Interviewer: What is the target, and where does the binder sit?

Designer: It is an ArnR1-like winged helix-turn-helix domain-containing protein from the TACK group of archaea. The binder, a nanobody, is modelled against a patch of strands, loops and helices. Every structure and outcome here is computed, and nothing is measured.

Interviewer: The target sequence is: MTSKMSSSKPDLYVVARIIKSLKEKNNVNKTSLATSTGLAYDKLIKYLDWMSKKGFIIFDDNCSVVLTEKGSEAYDELVRWIMKHVGQLKFPRLRAKT

The starting nanobody is: EVQLLESGGGEVQPGGSLRLSCAASGFTFSDYAMSWYRQAPGKQREWVSVILTNGNRAYAESVKGRFTISRDNAKNTLYLQMSSLRAEDTAVYYCAKIDVIGGITRVPNVLYWGQGTLVTVKP

This is the structural model for those sequences.
Amino acid sequence: MTSKMSSSKPDLYVVARIIKSLKEKNNVNKTSLATSTGLAYDKLIKYLDWMSKKGFIIFDDNCSVVLTEKGSEAYDELVRWIMKHVGQLKFPRLRAKT
Amino acid sequence: EVQLLESGGGEVQPGGSLRLSCAASGFTFSDYAMSWYRQAPGKQREWVSVILTNGNRAYAESVKGRFTISRDNAKNTLYLQMSSLRAEDTAVYYCAKIDVIGGITRVPNVLYWGQGTLVTVKP
């Protein structure tokens, strides 16, 4: 049986930005993460749900977002690919939603 | 009936190492995420680490790089290898069976706690 998927595909640069924010902070709740990533809260929640299903994150007892080893490895692989094939790592500015 | 029996606690000097074990029975061990928690005297119980069914792991920032969680599904045993121990690691350590099977993960759903094993780091 196929798993349920959202109607939208995740932007890998958004995923990478979320993981980068998680690597830079010690205690990250969803509100703080929305602020640091510049994502609308509803959009962030959809990304966190997708990332949790992929095993990149978990939520701890205090509803903080915690990066897993799989999530850290996925980020490292993505960064290495970008550096090799693009030549520099620049996260595109997230488009403001009006 | 579900049983979680921790062992391996004891007294250790700062910088020392201990390996905790948790023998699990009464459920299909390999189907569940397993976690370690700890509670220092006078403090709330806090999450330490989790290992998922696929071997994926996560750690609280305070123990990252010093503690390693592992599991042996053939022996129904969860482990916590602790190294570079500090005075602030002194606590009762608890094994926990976690409700994080597939889908969205919410760690606070501890299904069952063990009895705990005391770790004392003496100056």

Numbering runs sequentially along each chain, with no antibody scheme. What does the first round, Tyr59Val in CDR2, do?

Designer: It is predicted to be deleterious. The tyrosine only grazes target Val66 and Glu69, yet with valine the nanobody cannot be placed reliably. A small, branched side chain may lack the reach needed here.

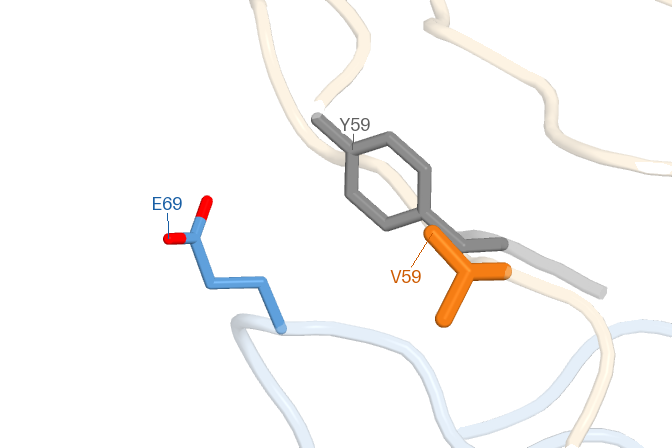
Binder edit Tyr59Val is shown with the old side chain gray, the new one orange and target Glu69 blue. These views use one predicted model apiece and draw its polar contacts as dashes; the description keeps to bonds found in a majority of the models.

Interviewer: And Asn56His, in the same loop?

Designer: Predicted affinity decreases. The asparagine hydrogen-bonds to target Thr68 and to the backbone of target Gly55 and Lys70. Histidine leaves the pose uncertain, probably because its ring cannot reproduce the compact amide's bonds.

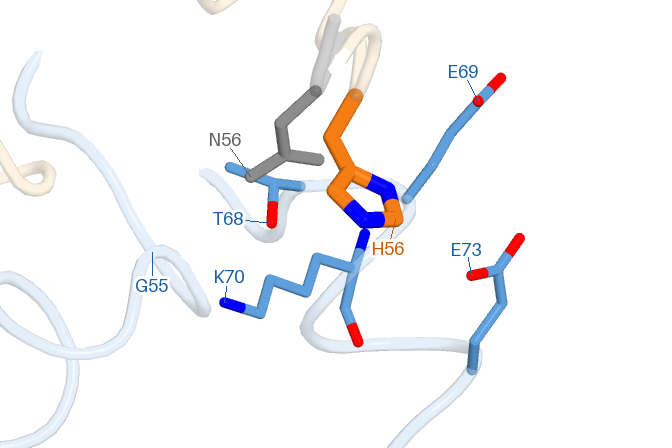
Asn56His is shown with target Gly55, Thr68, Glu69, Lys70 and Glu73.

Interviewer: What about Arg57Trp with Ala58Trp?

Designer: That variant is less likely to bind, by the model. The arginine makes a salt bridge and a backbone hydrogen bond with target Glu69, while the alanine rests against target Ile58 and Thr68. Two tryptophans give no dependable pose. Lost charge or crowding could be responsible, but their effects cannot be separated.

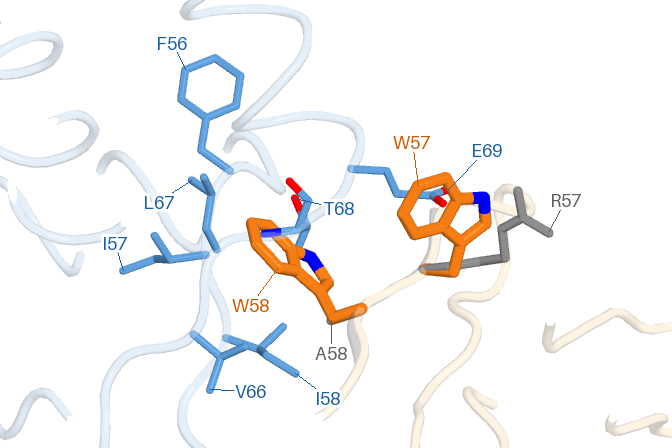
Arg57Trp and Ala58Trp are laid onto the earlier pose, with target residues including Ile58, Thr68 and Glu69.

Interviewer: How do Gly55Asn and Tyr59Trp fare together?

Designer: Predicted affinity increases, and this becomes the working design. Binder Asn55 brushes target Glu69, where glycine had no stable contact, and binder Trp59 lies against that same glutamate. Meanwhile binder Arg57 stops packing there, and binder Thr105 loses a hydrogen bond to target Ser52. The broad indole may cover the glutamate's carbon chain better, though neither edit can take sole credit.

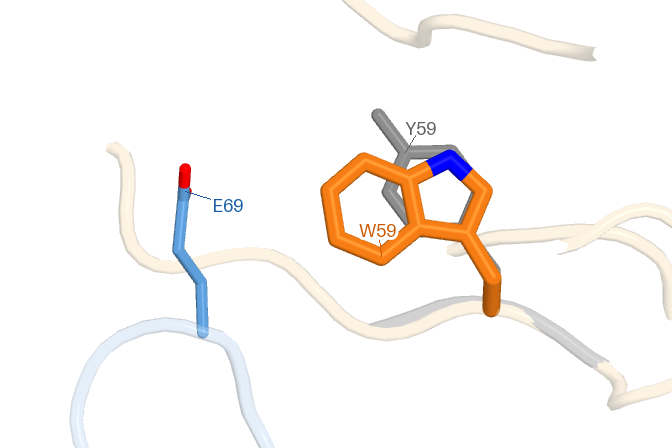
Tyr59Trp is shown beside target Glu69.

Interviewer: What does Ile104Met do in CDR3?

Designer: It is predicted to be neutral, so isoleucine stays. Isoleucine sits against target Ser52 and Phe59, whereas methionine just reaches target Ile58. That particular packing seems dispensable here.

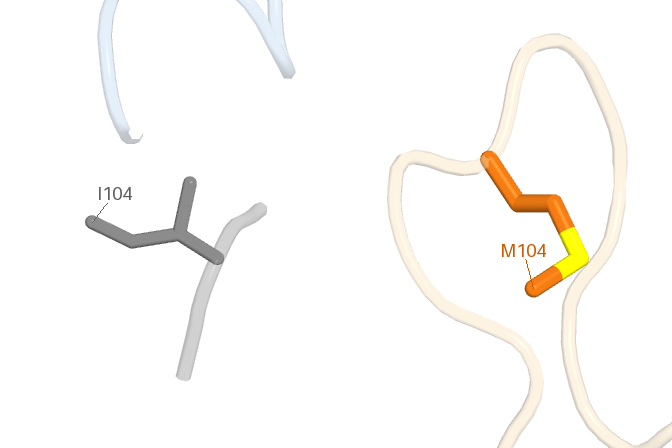
Ile104Met is shown with the old binder laid onto the new pose.

Interviewer: And Arg57Leu, back in CDR2?

Designer: It is predicted to destabilize the complex greatly, and no trustworthy pose emerges. Leucine cannot replace the salt bridge to target Glu69, which suggests that the positive charge matters.

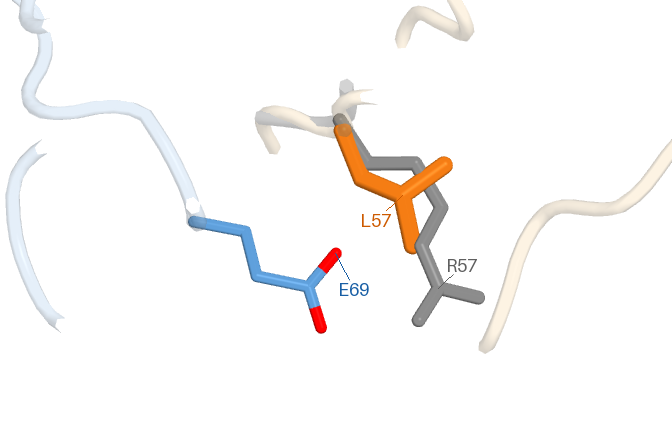
Arg57Leu is laid onto the earlier pose beside target Glu69.

Interviewer: What comes of Asn54Asp, nearby?

Designer: The edit is predicted to be beneficial and joins the working design. The asparagine has no lasting contact, but the similarly sized aspartate forms a salt bridge with target Lys70. That pairing apparently outweighs lost packing between binder Trp47 and target Asp60.

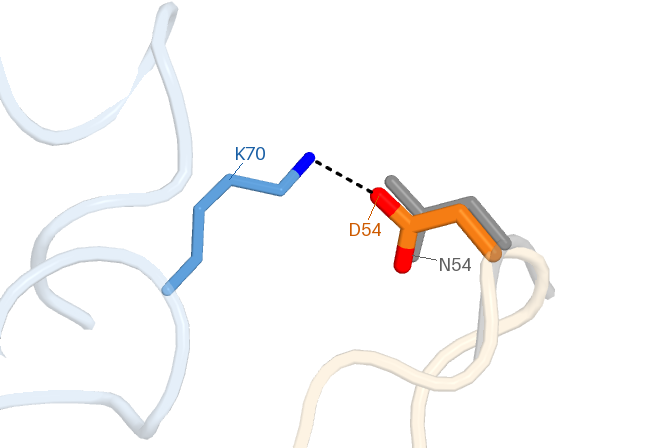
Asn54Asp is shown with target Lys70.

Interviewer: How about Arg57Ser?

Designer: Predicted affinity decreases sharply. Serine keeps the backbone hydrogen bond with target Glu69 but loses the salt bridge, again pointing to charge. New hydrogen bonds from the binder's framework to the backbone of target Lys23 and Asn26 do not appear to compensate.

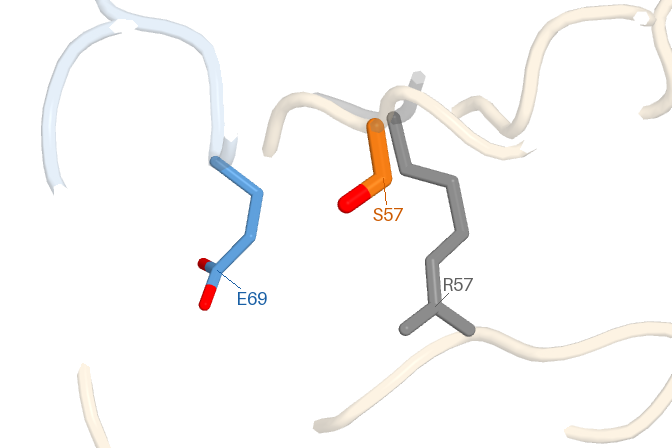
Arg57Ser is shown with target Glu69.

Interviewer: And Asn56Gly?

Designer: By the model, it is far less likely to bind. The bonds to target Gly55, Thr68 and Lys70 vanish and the nanobody shifts. Since histidine is also disfavored, the amide's precise fit probably anchors this loop.

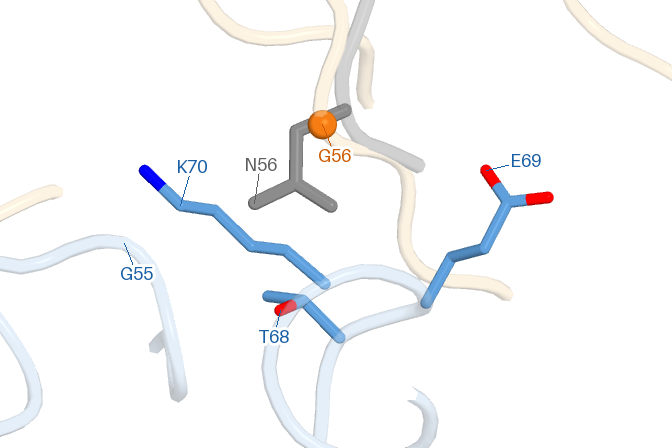
Asn56Gly is shown with target Gly55, Thr68, Glu69 and Lys70.

Interviewer: What happens with Pro108Ser in CDR3?

Designer: It is predicted to stabilize the complex greatly and is carried forward. Proline presses against target Phe59 and Asp60, while serine merely skims target Asp61. However, Trp47 in the binder's framework now packs against target Asp60 and Asp61 and gains a backbone hydrogen bond to the latter. Removing the rigid ring may let the framework settle closer, so an edit can help through its neighbors.

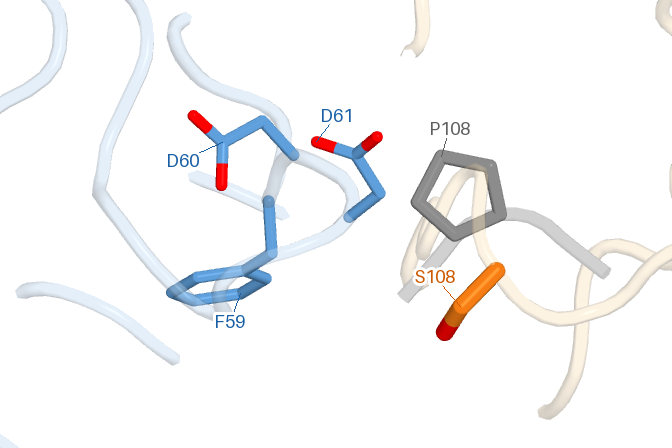
Pro108Ser is shown with target Phe59, Asp60 and Asp61.

Interviewer: What about Arg106Asn in that loop?

Designer: Predicted affinity decreases. The arginine lies near target Lys30, a like charge, but also leans on target Phe59. Asparagine instead bonds to target Asp61, the pose moves, and binder Tyr37 and Trp47 lose packing. Relieving the repulsion seems not to repay those losses.

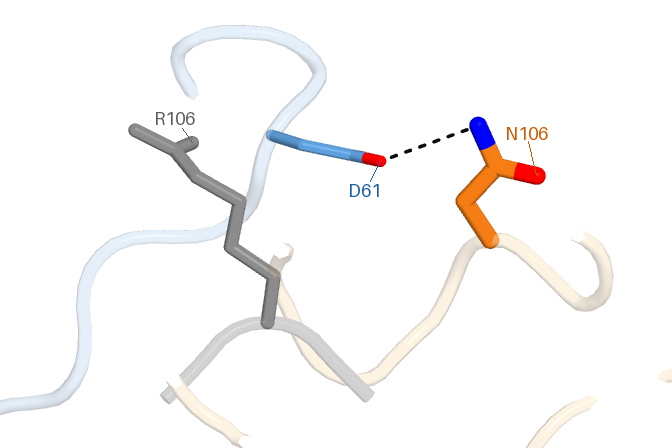
Arg106Asn is shown with target Asp61, the old binder laid onto the new pose.

Interviewer: And a round pairing Arg57Pro with Val107Asn?

Designer: Together they are predicted to be strongly deleterious. Both positions keep their backbone hydrogen bonds, but proline gives up the salt bridge to target Glu69, and asparagine loses valine's packing against target Asp60 and Asp61. Framework contacts with target Asp61 also go. Either edit could contribute.

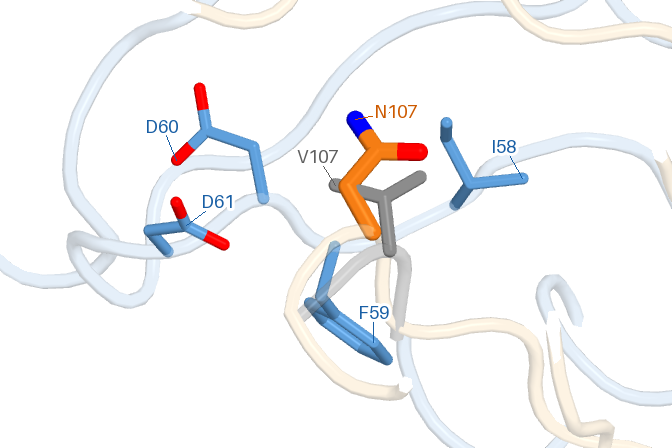
Val107Asn is shown with target Ile58, Phe59, Asp60 and Asp61.

Interviewer: How does Thr105Gln compare?

Designer: It is predicted to destabilize the complex. The backbone bond with target Phe59 survives, but threonine's packing against target Ile58 is lost, and binder Trp47 lets go of target Asp61. A short, branched side chain may fit this strand better.

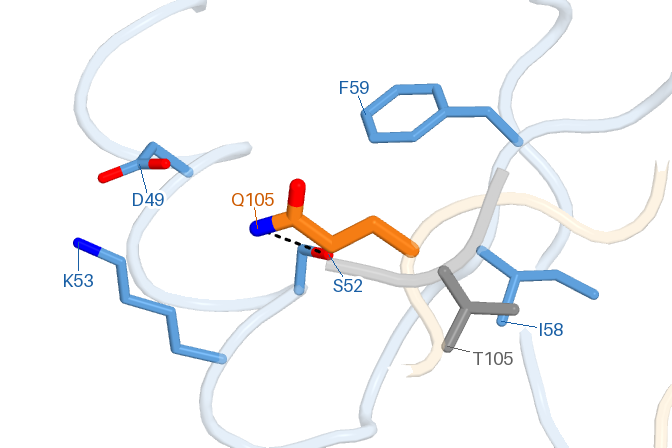
Thr105Gln is shown with target Asp49, Ser52, Lys53, Ile58 and Phe59.

Interviewer: What of Gly103Asn, also in CDR3?

Designer: The model makes it less likely to bind. Glycine lightly touches target Ser52 and Lys53, asparagine finds no steady partner, and binder Trp47 loses contact with target Asp60 and Asp61. The loop may need glycine's backbone freedom.

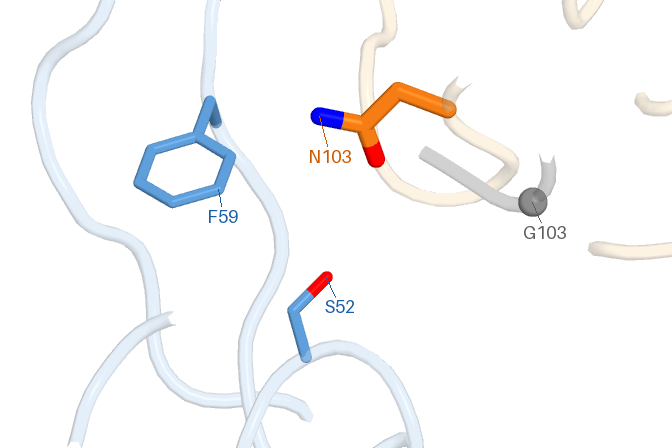
Gly103Asn is shown with target Ser52 and Phe59, the old binder laid onto the new pose.

Interviewer: And Gly103Asp?

Designer: Predicted affinity decreases steeply. Aspartate also finds no partner, binder Trp47 loses target Asp61, and binder Ile104 comes off target Phe59. This again suggests a need for glycine, although the contacts do not clearly explain the larger penalty.

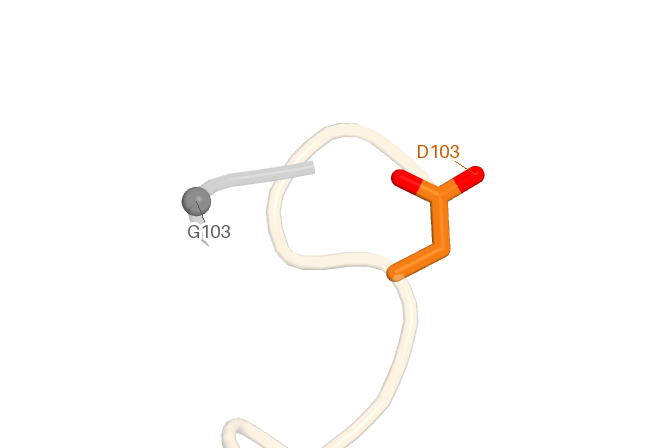
Gly103Asp is shown with the old binder laid onto the new pose.

Interviewer: What does Val107Pro do?

Designer: It is predicted to be highly deleterious. Valine pairs its backbone with target Phe59 and packs against target Asp60 and Asp61. Proline keeps none of this, and the nanobody shifts, losing framework contacts. Its missing backbone NH is a plausible cause.

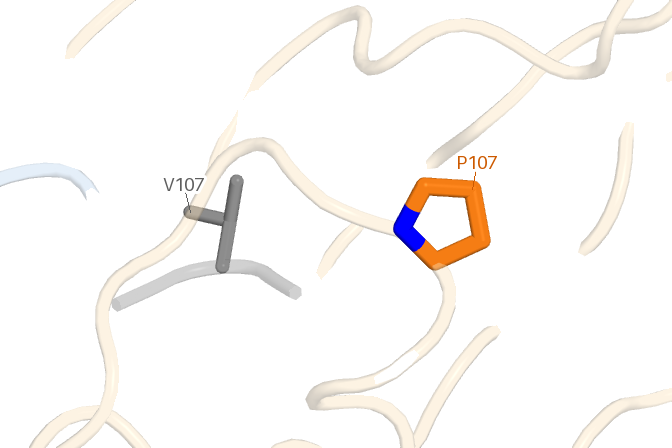
Val107Pro is shown with the old binder laid onto the new pose.

Interviewer: Which design ranks best overall?

Designer: The working design carrying Asn54Asp, Gly55Asn, Tyr59Trp and Pro108Ser. By the model, it is far more likely to bind than the start, and its interface is predicted with confidence.

Its sequence is: EVQLLESGGGEVQPGGSLRLSCAASGFTFSDYAMSWYRQAPGKQREWVSVILTDNNRAWAESVKGRFTISRDNAKNTLYLQMSSLRAEDTAVYYCAKIDVIGGITRVSNVLYWGQGTLVTVKP

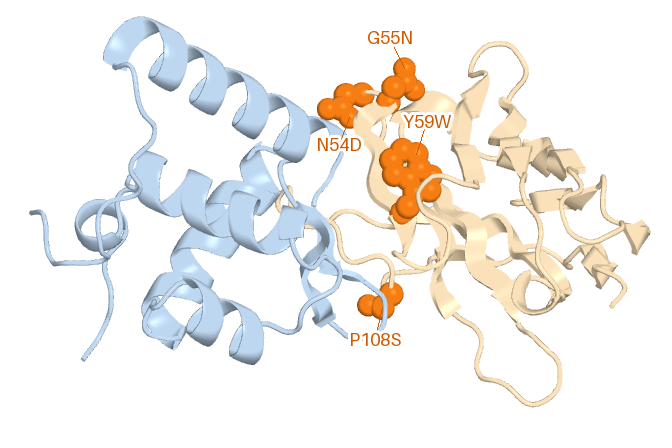
The final complex has the target pale blue, the binder pale orange and the side chains that differ from the start as orange spheres.

Interviewer: So what does this target want from a binder?

Designer: In CDR2, the predictions favor specific polar partners: an amide at binder position 56 for target Thr68 and the nearby backbone, arginine at 57 for target Glu69, and aspartate at 54 for target Lys70. A large aromatic appears to suit binder position 59.

In CDR3, they favor short, branched Thr105 and Val107, whose backbones pair with target Phe59, with binder Arg106 packing between them. Glycine at binder position 103 and serine at 108 seem to let framework Trp47 lie across target Ile58, Asp60, Asp61 and Val66.

On the binder, the predictions argue against removing the charge at 57, resizing the side chain at 56, replacing glycine at 103, or having proline at 107 or 108.